# Fitting a nanobody to a thioredoxin domain

Let's begin with the surface our nanobody covers on its target, a thioredoxin domain-containing protein from Albugo. It is a patch of β-strands, bordered by helix and loop, where nonpolar side chains lie beside a few charged ones. The structures and binding effects we discuss are all computed, and experiments might disagree.

Here is the target: MMEVSQSVKDADHWNQILAISEQKLVVVDLHKSWCGPCKIMEPTYKRLIAEIENAQERLLFVSLDQSMLLIETENTPSCKPRFLLFRERKPIVEIAGANAPKLEFLVRQHCPSLKSNDEDP

And here is the starting nanobody: EVQLVESGGGVVQPGGSLRLSCVASRIDFDSSLMAWYRQTPGNQRDWLATILKSGLGFYADSVKGRFTVSRDNAKNTVYLQMNSLRPEDTALYYCRDDVNGYWGQGTLVTVSS

Predicted structure:
């Protein structure tokens, strides 16, 4: 079975992902340890990969256990997922919940073109 | 109407500390992606830090380890704790709602002996 996203393994791996965000749009499923990644979004990832031209060079999906970043968890009663879009090592979009239409719209809006991959005029 | 008001700027010696505050009004603060930027004369505004609703902060390399962003959702306030300040940190500091593009008016930080 082909995996459409990869799990961030440790802090060094996260730093590699941040470096990739200088070239690609990185979509992060930020989840609690006990919830795991949001599986219901996998069809949306597959559609985006199939429909976006040259997606392998422009787009990357990852999942990140929030405990790996030593964050204080808000007092939320649910496993509601949170999605972040990263470019140039900073978050540029935050999406609360498994909102596939909003994720798809914002991914298409922020996904870099191959011309902009140079980042230099 | 949406307003972002920064405060806490001032003059401090190198190695010193300051804490900036940004109070947001008429913003859906819980859905906003709040960030700090700074600007020196003649330059573009530089991103410094972003804070999630969960309290997780992301930082530019230039301030990582020295600056800490935090938020108090009950007060609609974002903070920037600045430690180990250097003369190159002298700038006008802005908070921003990165989702909606609203900017504050800025608060001046001067690091000088």
């Amino acid at each position: 079975m082909m995996e459409v996203s990869q799990s961030v393994k440790d802090a060094d791996h996260w730093n590699q992902i941040l470096a990739i965000s200088e070239q690609k749009l990185v979509v992060v499923d930020l989840h609690k340890s006990w919830c795991g990644p949001c599986k219901i979004m996998e069809p949306t990832y597959k559609r985006l990969i199939a429909e976006i031209e040259n997606a392998q060079e422009r787009l990357l999906f990852v999942s990140l256990d929030q405990s790996m970043l030593l964050i204080e968890t808000e007092n939320t009663p649910s496993c509601k997922p949170r999605f972040l879009l990263f470019r140039e090592r900073k978050p540029i979009v935050e999406i609360a919940g498994a909102n596939a239409p909003k994720l798809e719209f914002l991914v298409r809006q922020h996904c870099p073109s191959l011309k902009s991959n140079d980042e230099d005029p | 109407e949406v307003q972002l008001v920064e405060s806490g700027g001032g003059v401090v010696q190198p190695g010193g500390s300051l804490r900036l505050s940004c109070v947001a009004s008429r913003i859906d603060f819980d859905s906003s992606l709040m960030a700090w930027y700074r600007q020196t004369p003649g330059n573009q505004r530089d991103w410094l830090a972003t804070i999630l609703k969960s309290g997780l902060g992301f930082y530019a390399d230039s301030v990582k380890g020295r600056f800490t962003v935090s938020r108090d959702n009950a007060k609609n306030t974002v903070y920037l704790q600045m430690n180990s300040l250097r003369p190159e940190d002298t700038a006008l500091y802005y908070c921003r709602d990165d989702v909606n593009g609203y900017w504050g008016q800025g608060t001046l930080v001067t690091v000088s002996s």

Numbering runs sequentially along each chain and follows no antibody scheme. At the start, the nanobody touches the target through Leu33 in CDR1, framework Trp47, and Thr50, Leu52, Leu56 and Phe58 in CDR2. Each trial changes the best nanobody so far, which we call the baseline.

## Leu33→Val and Phe58→Tyr

With Leu33→Val and Phe58→Tyr, the nanobody is expected to be a much weaker binder. Leu33 rests on target Ile92, Val93 and Glu94, and Phe58 on target Leu84, Phe86 and Pro91. The variant cannot be placed reliably. Valine's shorter reach or tyrosine's hydroxyl among nonpolar neighbours could be responsible.

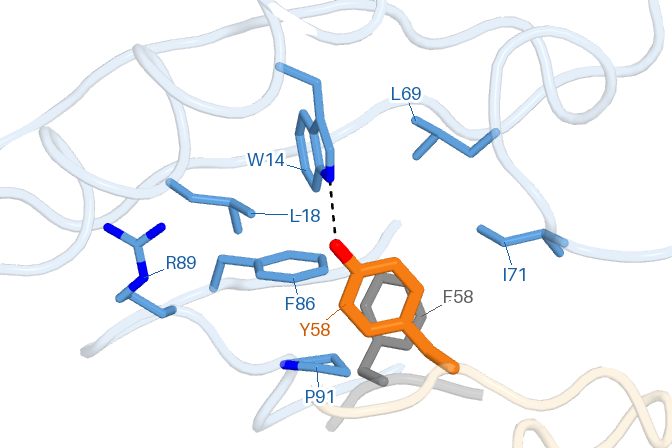
Phe58→Tyr near target Leu69, Phe86 and Pro91, with the old side chain gray, the new one orange and target residues blue. Throughout, dashed lines are the polar contacts of just the one model drawn; some don't hold up in repeat predictions, and the text doesn't count them.

## Leu52→Asn and Leu56→Met

Leu52→Asn with Leu56→Met is also expected to give a far weaker binder. Leu52 lies against target Leu84 and Glu94, and Leu56 against target Leu69 and Ile71. Afterwards, the docking is uncertain. Polar asparagine may replace leucine poorly, though methionine could contribute too.

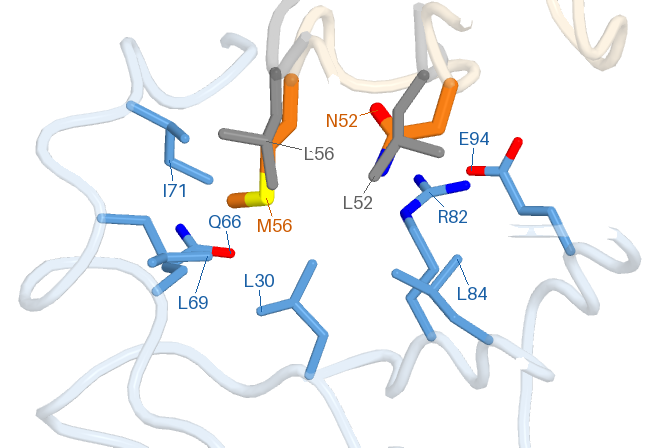
Leu52→Asn and Leu56→Met, overlaid on the earlier pose near target Leu69, Ile71, Leu84 and Glu94.

## Ser31→Glu and Leu33→Met

Pair Ser31→Glu with Leu33→Met, and we expect a stronger binder, so both enter the baseline. Position 31 makes no consistent contact before or after. Met33 keeps target Ile92 and Val93 but gives up Glu94. Flexible methionine may fit this strand more comfortably, but the contacts don't explain the gain.

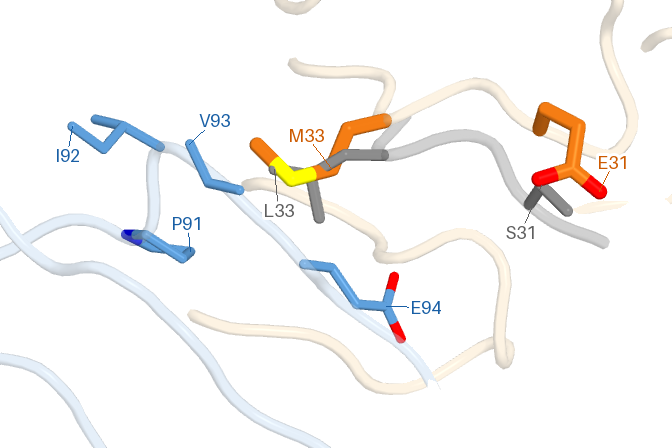
Ser31→Glu and Leu33→Met, shown with target Pro91 through Glu94.

## Leu52→Glu and Leu56→Tyr

This trial combines Leu52→Glu and Leu56→Tyr, and a much weaker binder is expected. The leucines touch target Leu84, Glu94 and Ile71, whereas the variant finds no convincing position. Glutamate might be repelled by target Glu94, and tyrosine might crowd the target's loop.

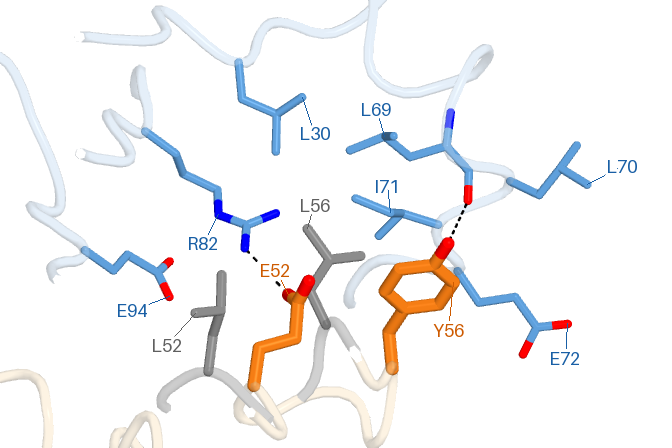
Leu52→Glu and Leu56→Tyr near target Ile71, Arg82 and Glu94.

## Met33→Phe and Thr50→Arg

A nanobody carrying Met33→Phe and Thr50→Arg is expected to be a far weaker binder. In the baseline, Met33 meets target Ile92 and Val93, while Thr50 meets target Pro91. The new complex is too uncertain to read. Both replacements are bulkier, so space along this strand may be limited.

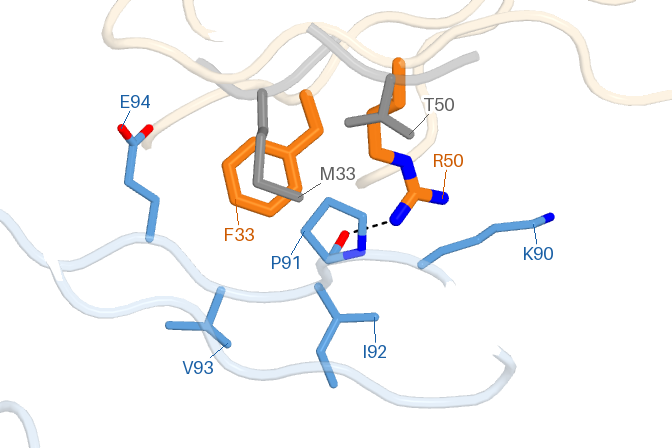
Met33→Phe and Thr50→Arg beside target Lys90 through Glu94.

## Thr50→Ser and Ser54→Gly

After Thr50→Ser and Ser54→Gly, we expect a binder of about equal strength, and the baseline stays. Ser50 still touches target Pro91, which Met33 now reaches too. Position 54 only grazes target Arg82 and Glu94, plus Glu74 as glycine. The trimmed atoms seem to contribute little.

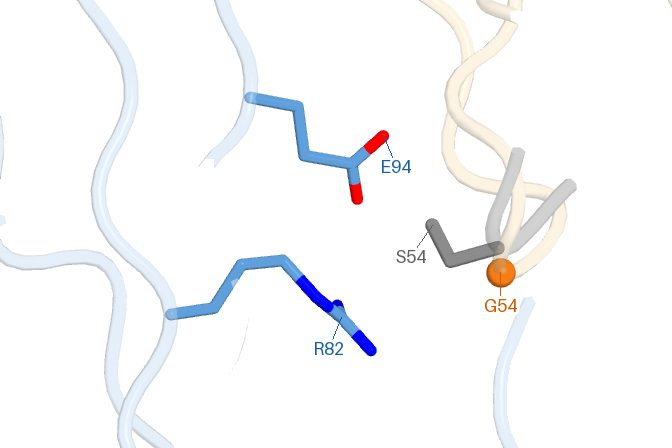
Ser54→Gly near target Arg82 and Glu94.

## Phe58→Gly

Phe58→Gly alone is expected to make a much weaker binder. The ring sits among target Leu69, Leu84, Phe86 and Pro91, and without it no dependable docking emerges. Because this is a single change, we can infer that the ring helps anchor the nanobody in this nonpolar hollow.

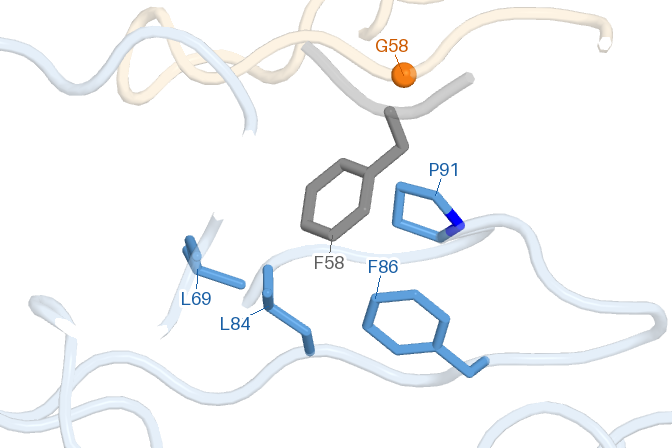
Phe58→Gly among target Leu69, Leu84, Phe86 and Pro91.

## Ser54→Pro and Phe58→Arg

From Ser54→Pro and Phe58→Arg, we expect a far weaker binder. Ser54 only brushes target Arg82 and Glu94, while Phe58 fills the hollow. The variant's placement is unresolved. Burying arginine's charge is a likely cost, although proline could also distort CDR2.

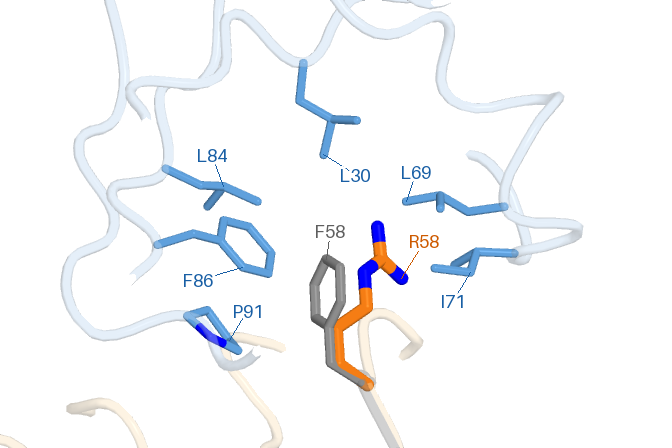
Phe58→Arg, overlaid on the earlier pose among target Leu69, Leu84, Phe86 and Pro91.

## Phe58→Leu

With Phe58→Leu, the nanobody is again expected to be a much weaker binder. Leucine keeps target Leu69, Leu84 and Pro91 and adds Leu70, but loses Phe86. The nanobody shifts, bringing its Leu56 onto target Arg82 and its Arg96 near target Lys90, another positive charge. Being nonpolar is apparently not enough, and the ring's size and flatness probably matter.

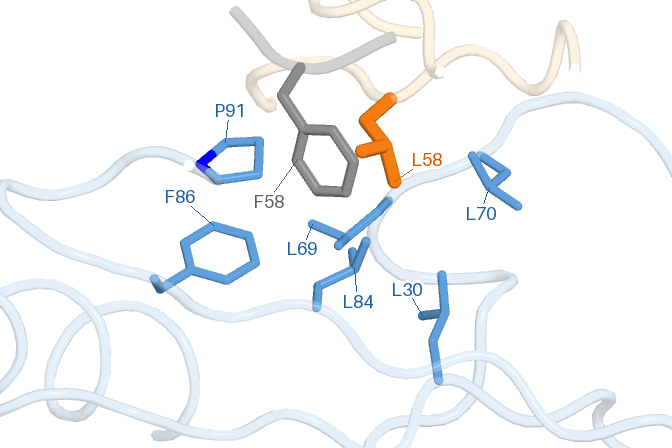
Phe58→Leu near target Leu69, Leu70, Leu84, Phe86 and Pro91.

## Lys53→Thr

Lys53→Thr is expected to yield a stronger binder, and we carry it forward. Lysine lies against target Glu94 and makes a backbone hydrogen bond to it. Threonine keeps both interactions and adds hydrogen bonds to target Arg82 and Glu94. Its short, hydroxyl-bearing side chain seems well placed for this charged pair.

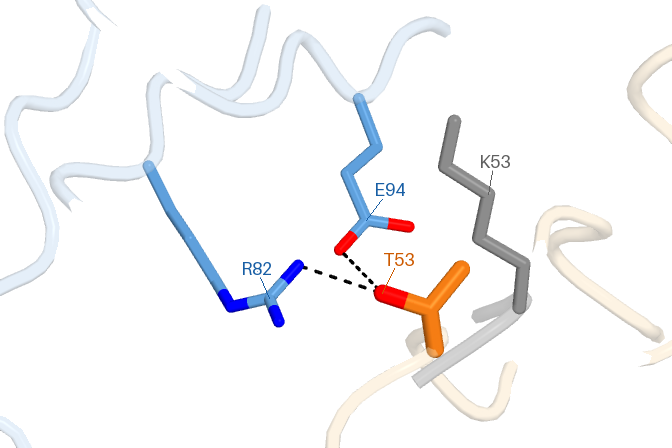
Lys53→Thr beside target Arg82 and Glu94.

## Thr50→Val and Leu52→Phe

Take Thr50→Val with Leu52→Phe, and a far weaker binder is expected. Val50 keeps target Pro91, and Phe52 adds that residue to target Leu84 and Glu94. But look at the neighbours: Met33 loses target Val93, and Thr53 loses its hydrogen bond to target Arg82 and its packing against Glu94. The larger ring may gain its contact by displacing them, though valine's part is not isolated.

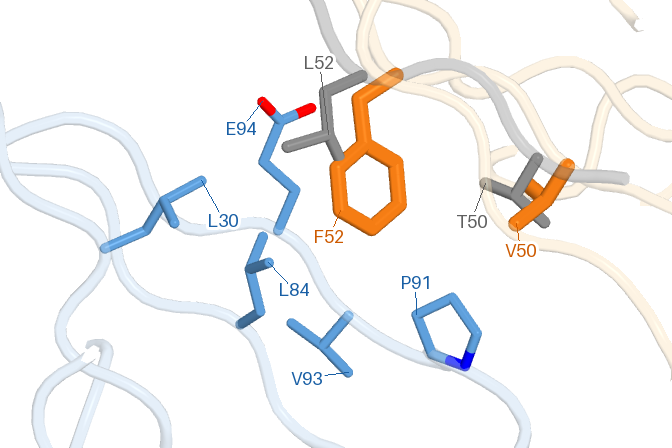
Thr50→Val and Leu52→Phe near target Leu84, Pro91, Val93 and Glu94.

## Thr53→Tyr and Gly57→Lys

The variant with Thr53→Tyr and Gly57→Lys is expected to be a much weaker binder. Tyr53 merely skims target Glu94, and the hydrogen bonds to it and Arg82 are gone. Position 57 loses its faint touch on target Ile71, and Trp47 leaves target Pro91. The missing hydrogen bonds plausibly explain part of the drop.

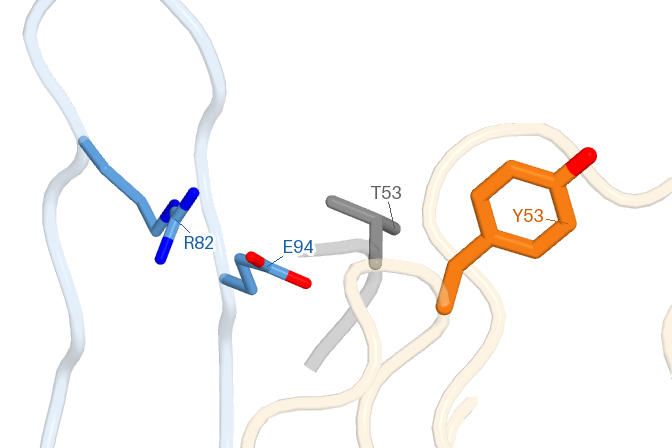
Thr53→Tyr beside target Arg82 and Glu94.

## Leu56→Ile and Gly57→Pro

Together, Leu56→Ile and Gly57→Pro are expected to make a stronger binder, which becomes the baseline. Position 56 trades target Leu30, Leu69 and Ile71 for Gln66. Pro57 settles against target Ile71, which glycine hardly reaches. Proline may also stiffen CDR2 in a useful shape, but we cannot credit either change alone.

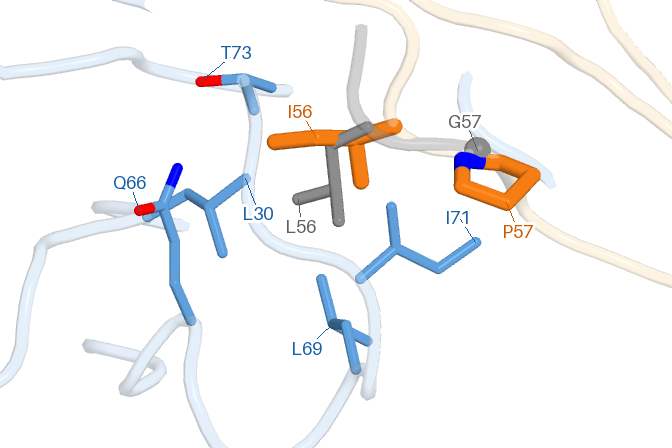
Leu56→Ile and Gly57→Pro near target Leu30, Gln66, Leu69 and Ile71.

## Leu52→Trp and Phe58→Gly

For Leu52→Trp with Phe58→Gly, the expectation is a far weaker binder. Both original side chains touch target Leu84, and the variant has no trustworthy placement. Phe58→Gly is already damaging alone, and adding a large ring at position 52 does not rescue it.

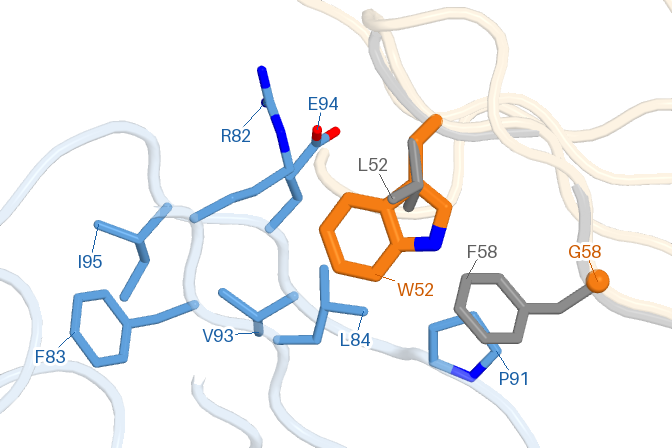
Leu52→Trp and Phe58→Gly, overlaid on the earlier pose near target Leu84, Pro91 and Glu94.

## Leu52→Lys

Leu52→Lys by itself is expected to produce a much weaker binder. Leucine's contacts with target Leu84 and Glu94 give way to an uncertain docking. You might imagine lysine pairing with that glutamate, but putting a charge against target Leu84 probably costs more than any pairing returns.

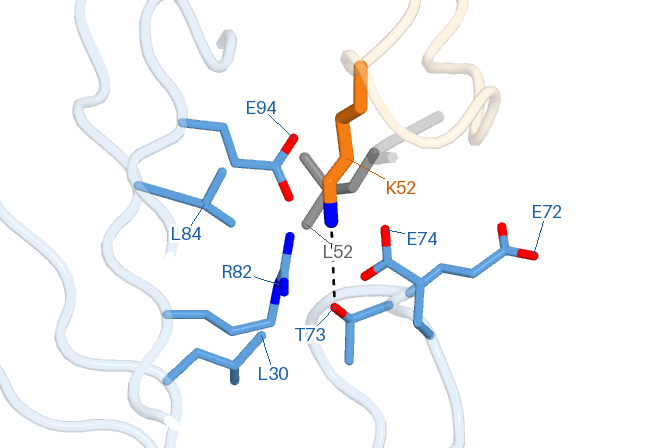
Leu52→Lys near target Arg82, Leu84 and Glu94.

## Asp98→Thr and Val99→Thr

With Asp98→Thr and Val99→Thr in CDR3, we expect a stronger binder and keep both. Neither original residue touches the target consistently. Thr98 now brushes target Ile92, while Thr99 still has no lasting contact. So small a difference leaves the gain largely unexplained.

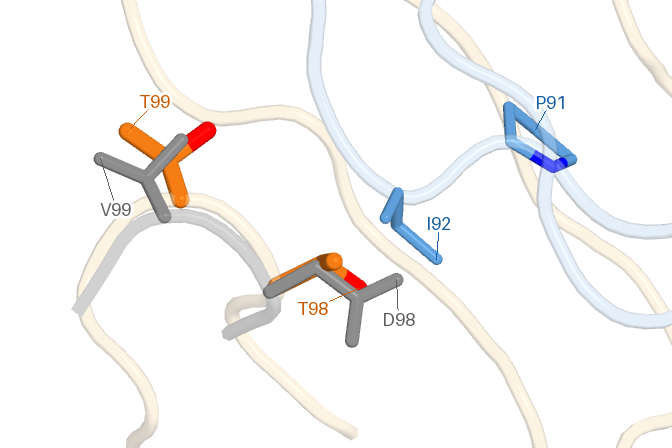
Asp98→Thr and Val99→Thr, shown with target Pro91 and Ile92.

## Ile56→Val and Phe58→Arg

Ile56→Val plus Phe58→Arg is expected to give a far weaker binder. In this baseline, Ile56 reaches target Leu30, Gln66 and Thr73, and Phe58 occupies its usual hollow. The variant cannot be positioned with confidence. Swapping the ring for a charge is again the likelier cause, though valine may lose some packing too.

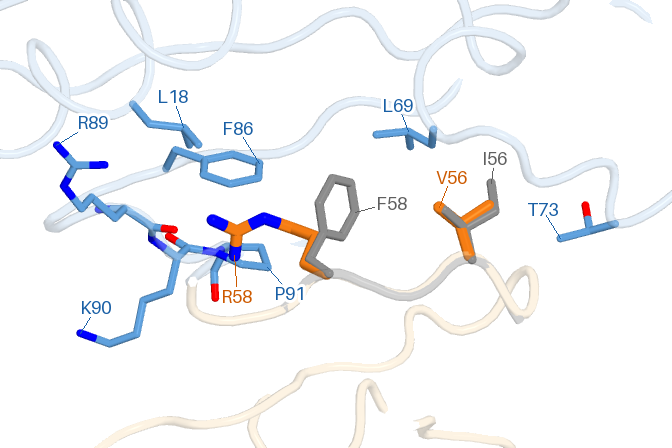
Ile56→Val and Phe58→Arg, overlaid on the earlier pose near target Leu69, Thr73, Phe86 and Pro91.

## Met33→Val and Leu52→Gln

Given Met33→Val and Leu52→Gln, the nanobody is expected to be a much weaker binder. Met33 spans target Pro91, Ile92 and Val93, and Leu52 covers target Leu84 and Glu94. No reliable complex emerges for the variant. Valine may fall short of the strand, and glutamine may be too polar.

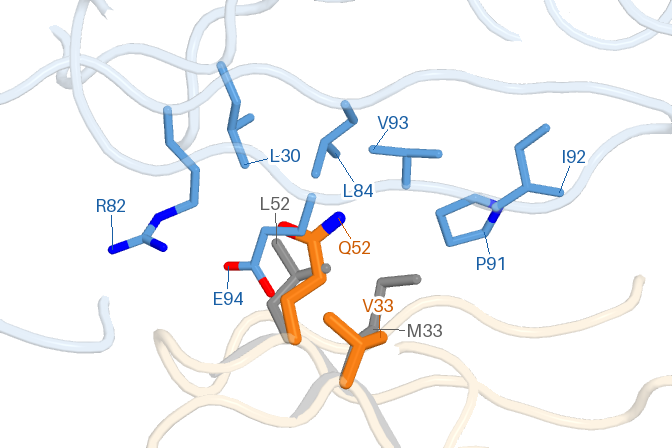
Met33→Val and Leu52→Gln, overlaid on the earlier pose near target Leu84 and Pro91 through Glu94.

## What this target wants

The best design overall carries Ser31→Glu, Leu33→Met, Lys53→Thr, Leu56→Ile, Gly57→Pro, Asp98→Thr and Val99→Thr. It is expected to be a far stronger binder than the starting nanobody, and its interface is predicted with confidence.

Here is its sequence: EVQLVESGGGVVQPGGSLRLSCVASRIDFDESMMAWYRQTPGNQRDWLATILTSGIPFYADSVKGRFTVSRDNAKNTVYLQMNSLRPEDTALYYCRDTTNGYWGQGTLVTVSS

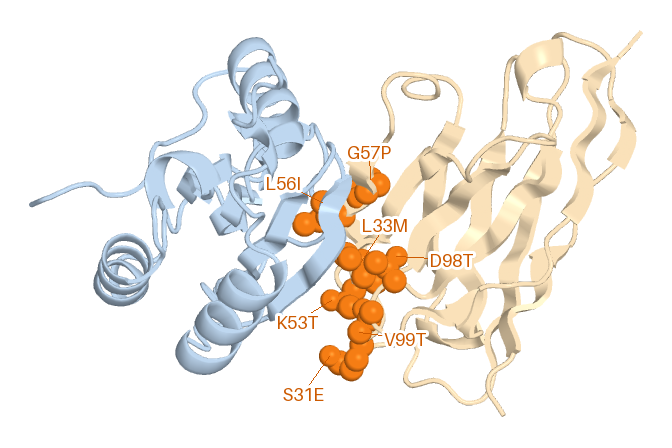
The whole final complex, with the target pale blue, the nanobody pale orange and side chains that differ from the start as orange spheres.

So what do we take away? The predictions favor a nonpolar core built on CDR2. At its centre are Phe58, among target Leu69, Leu84, Phe86 and Pro91, and Leu52, against target Leu84 and Glu94. Beside that core, they favor a small hydrogen-bonding residue, Thr53, facing target Arg82 and Glu94.

Along the target strand from Lys90 to Val93, they favor flexible Met33 and a small side chain at position 50, next to the unchanged Trp47. Toward the target's helix and loop, they favor the compact, nonpolar pair Ile56 and Pro57. The CDR3 threonines are also favored as a pair, despite little contact.

The predictions argue against replacing Phe58, even with leucine, and against lysine at position 52. From paired changes, and so less firmly, they also discourage polar, acidic or aromatic residues at 52, valine or phenylalanine at 33, and large side chains at 50, 53 and 57.